The target is the protein-arginine-phosphatase YwlE from Bacillota.

Target sequence: MKKILFVCTGNTCRSSMAEGLFKDMLKKAKKENNIEVLSAGIFALPNQPASEQAIIVMRDENIDISKHRSKQLTSEMINDVDYIFAMTRGHKQAILQVDPSSDKKIFTLKEYIGESGDIADPYGQSVNVYKESLNEIKNALQKVLEKLDI

Starting minibinder sequence: SVDAIIDRIFEDKPERAALIKERIRELARRNPEKYRELSRRIRLMPGTSPREAQPLFERHMKHLGLL

Modelled complex:
Amino acid sequence: MKKILFVCTGNTCRSSMAEGLFKDMLKKAKKENNIEVLSAGIFALPNQPASEQAIIVMRDENIDISKHRSKQLTSEMINDVDYIFAMTRGHKQAILQVDPSSDKKIFTLKEYIGESGDIADPYGQSVNVYKESLNEIKNALQKVLEKLDI
Amino acid sequence: SVDAIIDRIFEDKPERAALIKERIRELARRNPEKYRELSRRIRLMPGTSPREAQPLFERHMKHLGLL
Repeated sequence: MKKILFVCTGNTCRSSMAEGLFKDMLKKAKKENNIEVLSAGIFALPNQPASEQAIIVMRDENIDISKHRSKQLTSEMINDVDYIFAMTRGHKQAILQVDPSSDKKIFTLKEYIGESGDIADPYGQSVNVYKESLNEIKNALQKVLEKLDI
Repeated sequence: SVDAIIDRIFEDKPERAALIKERIRELARRNPEKYRELSRRIRLMPGTSPREAQPLFERHMKHLGLL
């Protein structure tokens, strides 16, 4: 079984949406039983729900993340997974700081699909800004699914 | 350093940065293990925007009983 980890700062916005989106994509592709999808934050309070705006925009995609609970990134998590997708280059650098030896399995989401830039941070902004981040993540994840040999 | 990261994150709120640094120093004296955990996590934050980091810092400090 492959394990995939999405990482942002607090694990209540971007990485929680990425986890939900990718789980839904795998379910629709009938690959969910071979792939475990996880998310964490580099500076997270544990057991926090996803932001209200994230829950709202994911519900519009018919995906329920209301049961999401945040997790703090640990060295054990980094070591245990096969792929790590960071939302930004800053997140990627933080992961490498925790475990420099894991560089071959750590990518930003954009980097993995051959694009430049980072996934924009919607925190503290309107539902529309969250929707823009969701769409950017969704488009990237569609390409990740095609590229992964799973 | 931890102090430098906090100063960057709260550069628009220097009085708040000073309070947070003071409370983290109190934590270091009172509970060195929790201080080491917190400082390790803070050192991961240099690439995080102040807008995203400030409320997370506030919640962490409140969770620890420091604010």

All structures and binding outcomes described here come from computer prediction, and none has been measured.

What happens with arginine in place of the binder's Leu56, in helix 4? The candidate is about level with the starting design in silico, so the parent stays. Leucine packs against the target's Thr9, Gly10 and Phe43. Arginine keeps Thr9, reaches Tyr123 and forms a salt bridge with Asp121, but lies near the target's positively charged Arg14. Elsewhere, contacts with the target's Gln97 and a hydrogen bond to its Tyr123 disappear, so gains and losses may cancel.

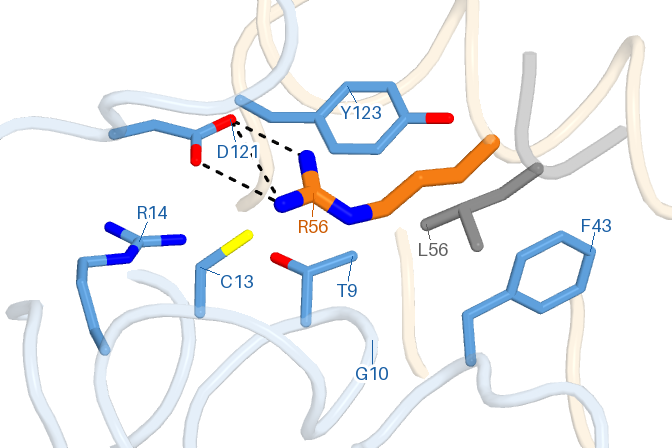
Arginine in place of Leu56 near the target's Thr9, Arg14, Phe43, Asp121 and Tyr123, with the old side chain gray, the new one orange and target residues blue. Here and below, any dashes link polar atoms that lie close in one sampled model; some don't hold up in repeat predictions, and the text doesn't count them.

How does histidine in place of the binder's Arg59, also in helix 4, fare? It underperforms the parent in silico and is dropped. Arginine only grazes the target's Leu45 and Tyr123, whereas histidine rests against that leucine. However, the binder's Arg43 and Leu44 lose hold of the target's Gln97, which may outweigh the closer local fit.

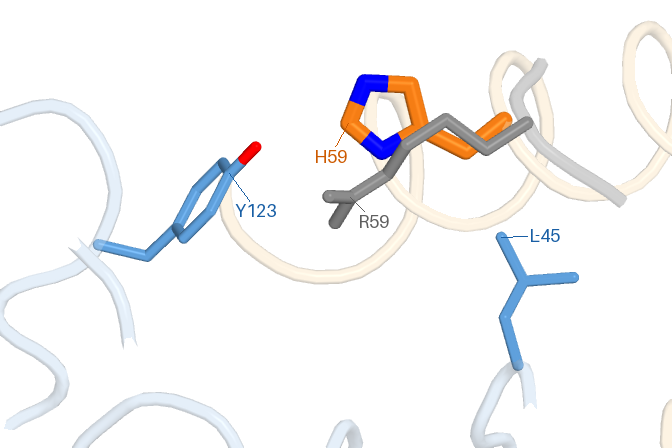
Histidine in place of Arg59, with the target's Leu45 and Tyr123.

What does glutamine in place of the binder's Glu52 do? This helix 4 swap is expected to hurt binding greatly. Glutamate hydrogen-bonds to the target's Thr9 and forms a salt bridge with Arg14, despite lying close to the acidic Asp121. With glutamine, no reliable bound arrangement emerges. The two side chains are nearly the same shape, so the negative charge is probably what matters.

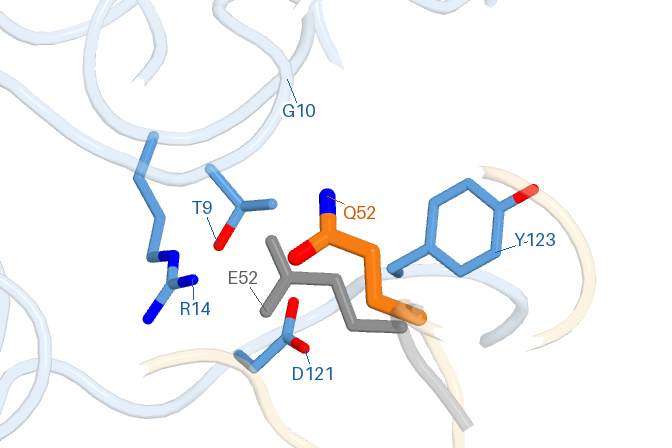
Glutamine in place of Glu52, with the target's Thr9, Arg14 and Asp121.

What about serine in place of the binder's Arg41, in helix 3? The calculation strongly disfavors it. Arginine lies against the target's Phe43 and Gln72, while the serine candidate cannot be placed on the target with confidence. Serine is presumably too short to supply that packing, and it also gives up the positive charge.

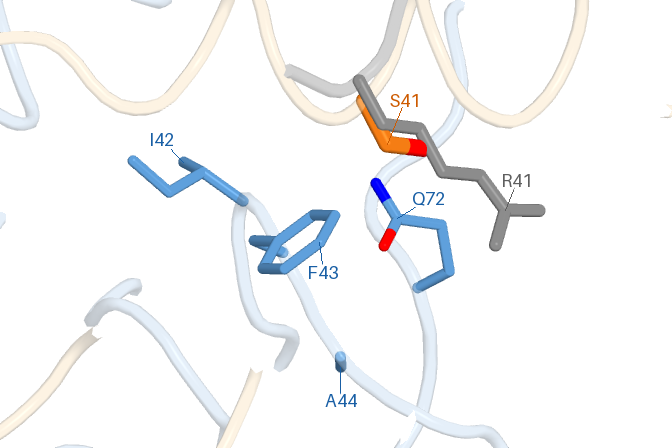
Serine in place of Arg41, with the target's Phe43 and Gln72.

How does lysine in place of the binder's Leu56 compare with the parent? This candidate is expected to be a weaker binder. Like arginine, lysine trades the target's Gly10 and Phe43 for Tyr123 and a salt bridge with Asp121, close to Arg14. The binder gains hydrogen bonds to the target's His91 and Thr9, but loses its Gln97 contacts and the packing of its own Met45 on Thr9. With such similar local contacts, it is unclear why lysine does worse than arginine.

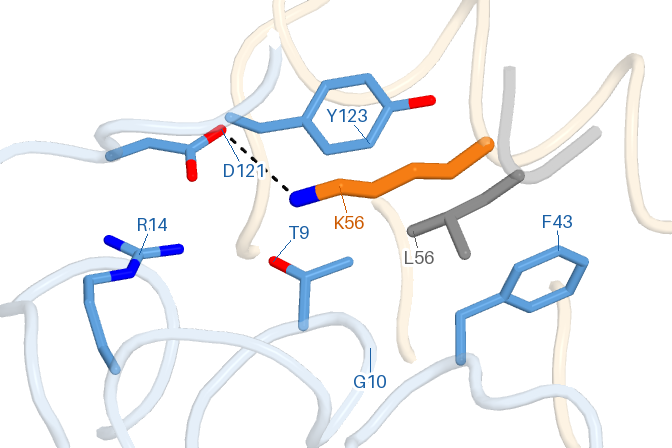
Lysine in place of Leu56, with the target's Thr9, Arg14, Phe43, Asp121 and Tyr123.

What is the effect of glutamine in place of the binder's Pro55, in helix 4? The candidate underperforms badly in silico. Proline sits against the target's Tyr123, and with glutamine the modelled complex becomes uncertain. Proline rings often stack well on aromatic rings, and a flexible polar side chain may be a poor substitute.

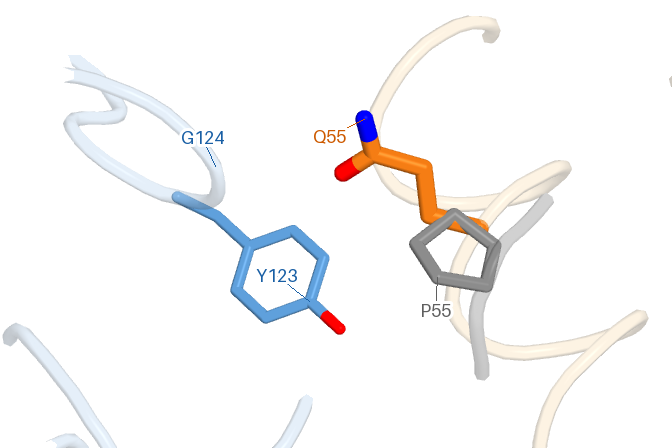
Glutamine in place of Pro55, with the target's Tyr123 and Gly124.

How does the binder do with lysine in place of its Arg41? It is favored by the calculation and becomes the new parent. Lysine preserves the packing on the target's Phe43 and Gln72 and adds a hydrogen bond to the backbone of Ala44. The binder's Met45 also picks up the target's Ile42. Lysine seems to retain the useful length and charge while placing its tip better.

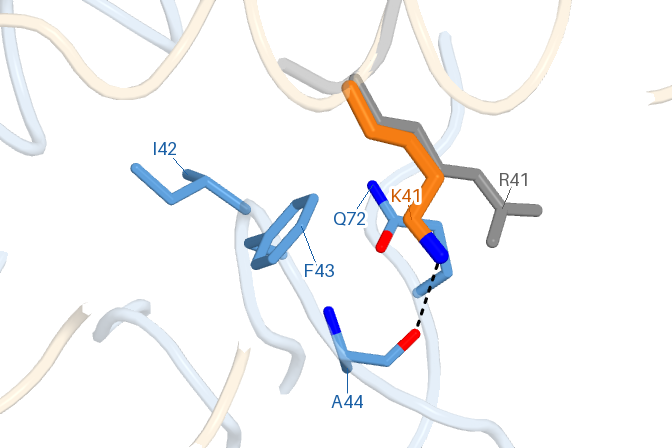
Lysine in place of Arg41, with the target's Phe43, Ala44 and Gln72.

With Lys41 carried forward, what comes of aspartate in place of the binder's Phe57? The swap is expected to hurt severely. This helix 4 phenylalanine packs against the target's Phe43, and the aspartate candidate has no dependable docked structure. A short, charged group is probably ill suited to covering an aromatic ring.

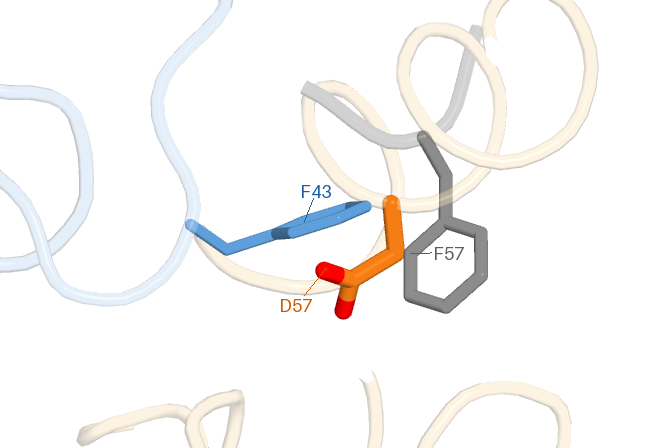
Aspartate in place of Phe57, with the target's Phe43.

What if helix 4 of the binder takes both alanine in place of Arg51 and histidine in place of Arg59? The pair is heavily disfavored by the calculation, and its position on the target is unresolved. In the parent, Arg51 hydrogen-bonds to the backbone of the target's Asp121 and Tyr123, which alanine's side chain cannot do, while Arg59 just brushes the target's Leu45. Histidine already did worse alone on the earlier parent, so the loss cannot be assigned to alanine only.

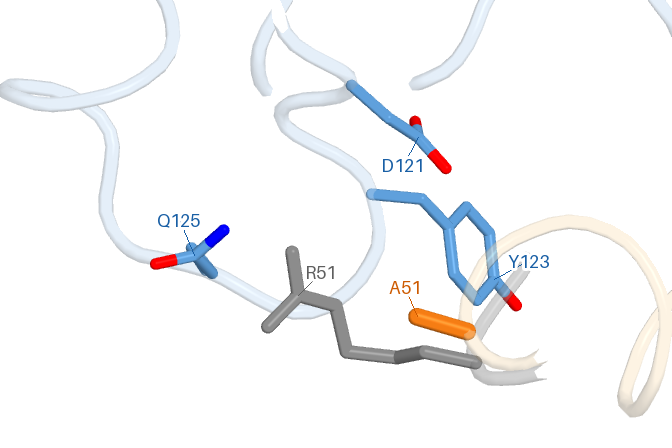
Alanine in place of Arg51, with the target's Asp121, Tyr123 and Gln125.

How does valine in place of the binder's Leu44, in helix 3, turn out? The candidate is expected to be a much weaker binder. Leucine fits against the target's Ile42, Ala94, Gln97 and Val98, all of which valine hardly reaches. The binder's Met45 also loses the target's Thr9 and Ile42, although its His60 gains a hydrogen bond to the backbone of the target's Ala44. This largely nonpolar patch appears to need leucine's extra length.

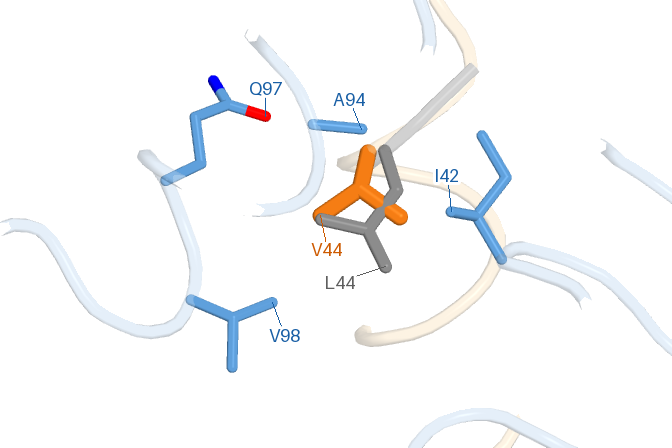
Valine in place of Leu44, with the target's Ile42, Ala94, Gln97 and Val98.

What follows from tyrosine in place of the binder's Arg43 together with alanine in place of its Leu44? This candidate falls far below the parent in silico and yields no trustworthy complex. Arg43 bonds to the target's Gln97 through its backbone, something tyrosine could in principle also do. Alanine removes most of the side chain that fills the neighboring patch. The valine result makes that a likely cause, though the two swaps are not separated here.

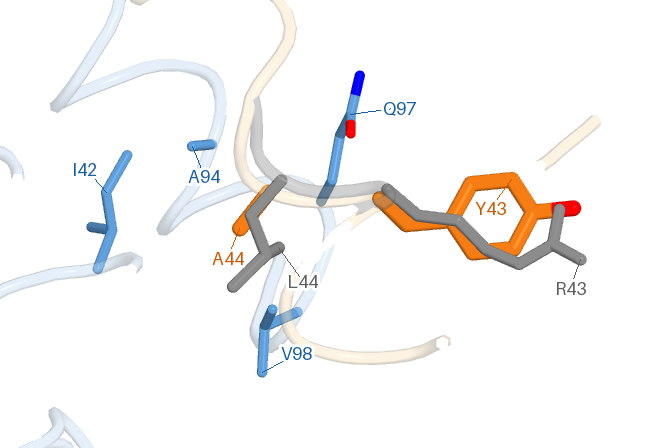
Alanine in place of Leu44 and tyrosine in place of Arg43, with the target's Ile42, Ala94, Gln97 and Val98.

What does the calculation make of glutamate in place of the binder's Lys41? It disfavors the swap by a wide margin and finds no convincing way to dock the candidate. Lysine packs on the target's Phe43 and Gln72 and donates a hydrogen bond to the Ala44 backbone, which a charged glutamate cannot do. Taken with serine and arginine, this suggests that the site prefers a long, positive side chain.

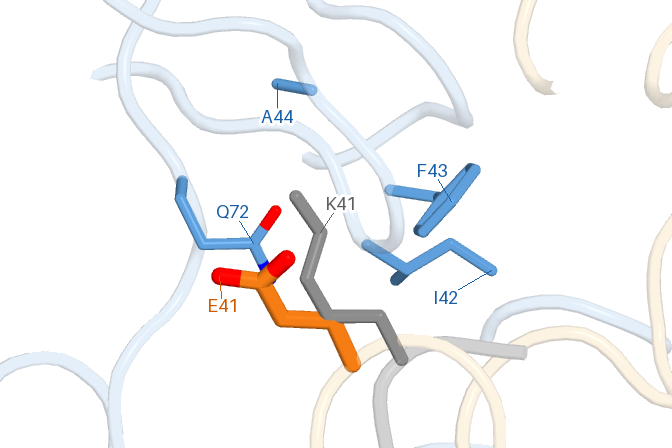
Glutamate in place of Lys41, with the target's Phe43, Ala44 and Gln72.

Where does valine in place of the binder's Pro55 leave the design? It is expected to bind far more weakly than the parent. Valine still touches the target's Tyr123, and the binder's Thr48 gains a hydrogen bond to the target's Thr9. However, the contacts with the target's Gln97 vanish, as does the packing of the binder's Met45 on Thr9. Since polar and nonpolar replacements both do poorly, proline may help set the backbone shape that positions the rest of the interface.

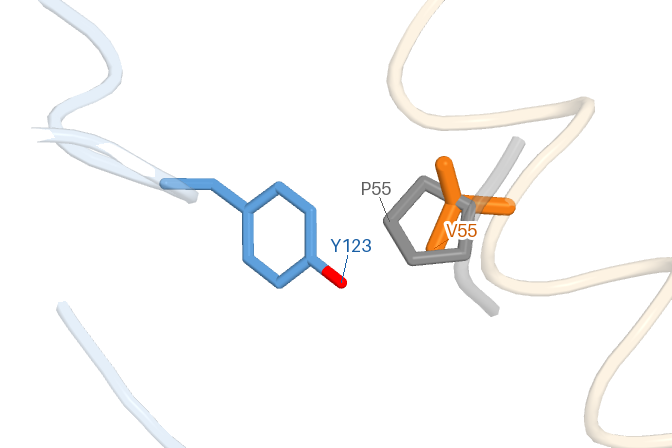
Valine in place of Pro55, with the target's Tyr123.

What happens with leucine in place of the binder's Met45, in helix 3? The candidate outperforms the parent in silico and replaces it. Methionine touches the target's Thr9, Ile42 and Phe43, whereas leucine keeps only Phe43, so the contacts do not explain the gain. Leucine's lower flexibility and its liking for helices might contribute.

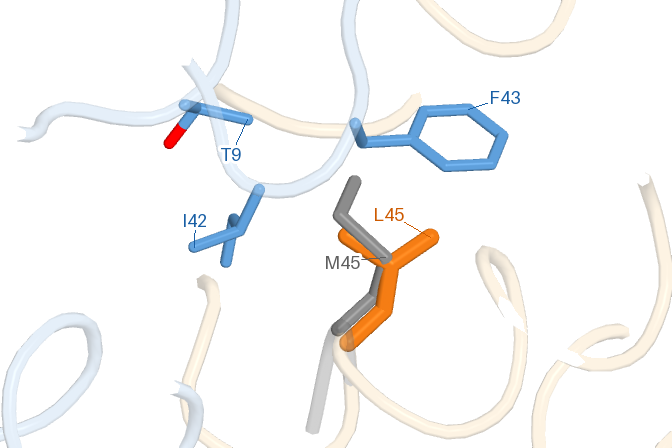
Leucine in place of Met45, with the target's Thr9, Ile42 and Phe43.

On a binder now carrying Lys41 and Leu45, how does arginine in place of Glu52 fare? This swap is expected to hurt a great deal. Arginine packs on the target's Thr9 and Tyr123 but forfeits glutamate's salt bridge with Arg14 and its hydrogen bonds to Thr9 and His91. A few contacts form elsewhere, while those with the target's Gln97 and a bond to its Asp121 backbone are lost. As with glutamine, the result points to a need for negative charge.

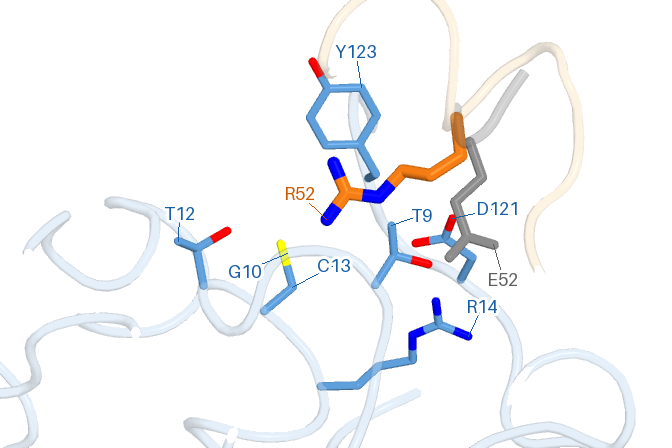
Arginine in place of Glu52, with the target's Thr9, Arg14, Asp121 and Tyr123.

What about tyrosine in place of the binder's Phe57? It underperforms sharply in silico. Both rings pack against the target's Phe43, so the contacts offer no explanation. The added hydroxyl may be hard to accommodate, which would agree with aspartate's result in suggesting a strictly nonpolar position.

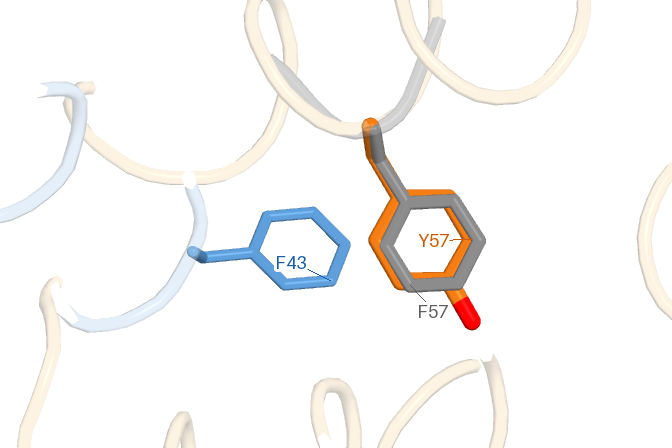
Tyrosine in place of Phe57, with the target's Phe43.

How does the binder fare with isoleucine in place of its loop residue Thr48 and arginine in place of its Leu56? Together they are expected to help, and the candidate becomes the parent. Threonine scarcely meets the target's Thr9 and Ile42, while the larger, nonpolar isoleucine nestles against Ile42, Gly90 and His91. Arginine again exchanges the target's Gly10 and Phe43 for Tyr123 and a salt bridge with Asp121, near Arg14. The binder's Arg59 also settles against the target's Leu45. Arg56 alone made little difference on the starting design, which hints that Ile48 matters, but isoleucine is never tested by itself.

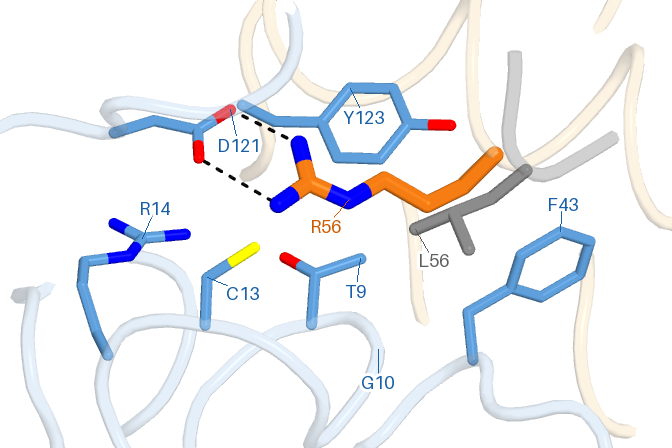
Arginine in place of Leu56, with the target's Thr9, Arg14, Phe43, Asp121 and Tyr123.

The best design overall carries Lys41, Leu45, Ile48 and Arg56. It far outperforms the starting design in silico, and its interface is predicted with confidence.

Final sequence: SVDAIIDRIFEDKPERAALIKERIRELARRNPEKYRELSRKIRLLPGISPREAQPRFERHMKHLGLL

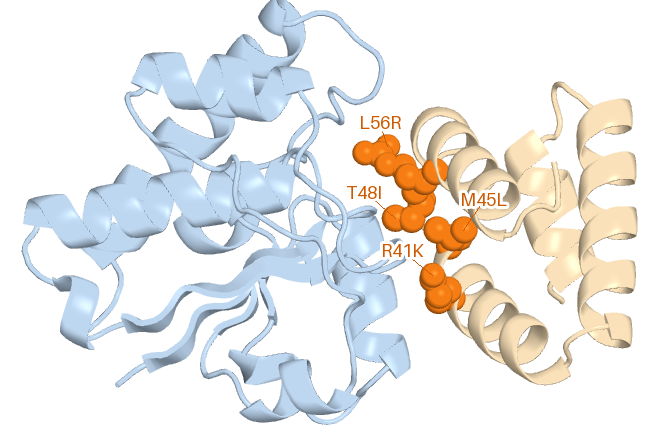
The whole final complex, with the target pale blue, the binder pale orange and the side chains that differ from the start as orange spheres.

What does this target want from a binder? The predictions favor close packing around the target's Phe43, supplied by the binder's Leu38, Lys41, Ile42, Leu45, Phe57 and His60. Among the residues tried, they prefer lysine at 41, where it also bonds to the target's backbone, leucine at 45 and phenylalanine at 57. They favor a full-length leucine at binder position 44 against the target's Ile42, Gln97 and Val98, with the neighboring binder backbone bonded to Gln97.

The calculation also favors glutamate at binder position 52, paired with the target's Arg14, and proline at 55 against its Tyr123. Isoleucine at 48, beside the target's Gly90 and His91, and arginine at 56, facing its Asp121, are supported as a pair.

The predictions argue against short or acidic side chains at binder position 41, smaller ones at 44, loss of the negative charge at 52, replacement of the proline at 55 and polar groups at 57. Less strongly, they disfavor lysine at 56 and histidine at 59.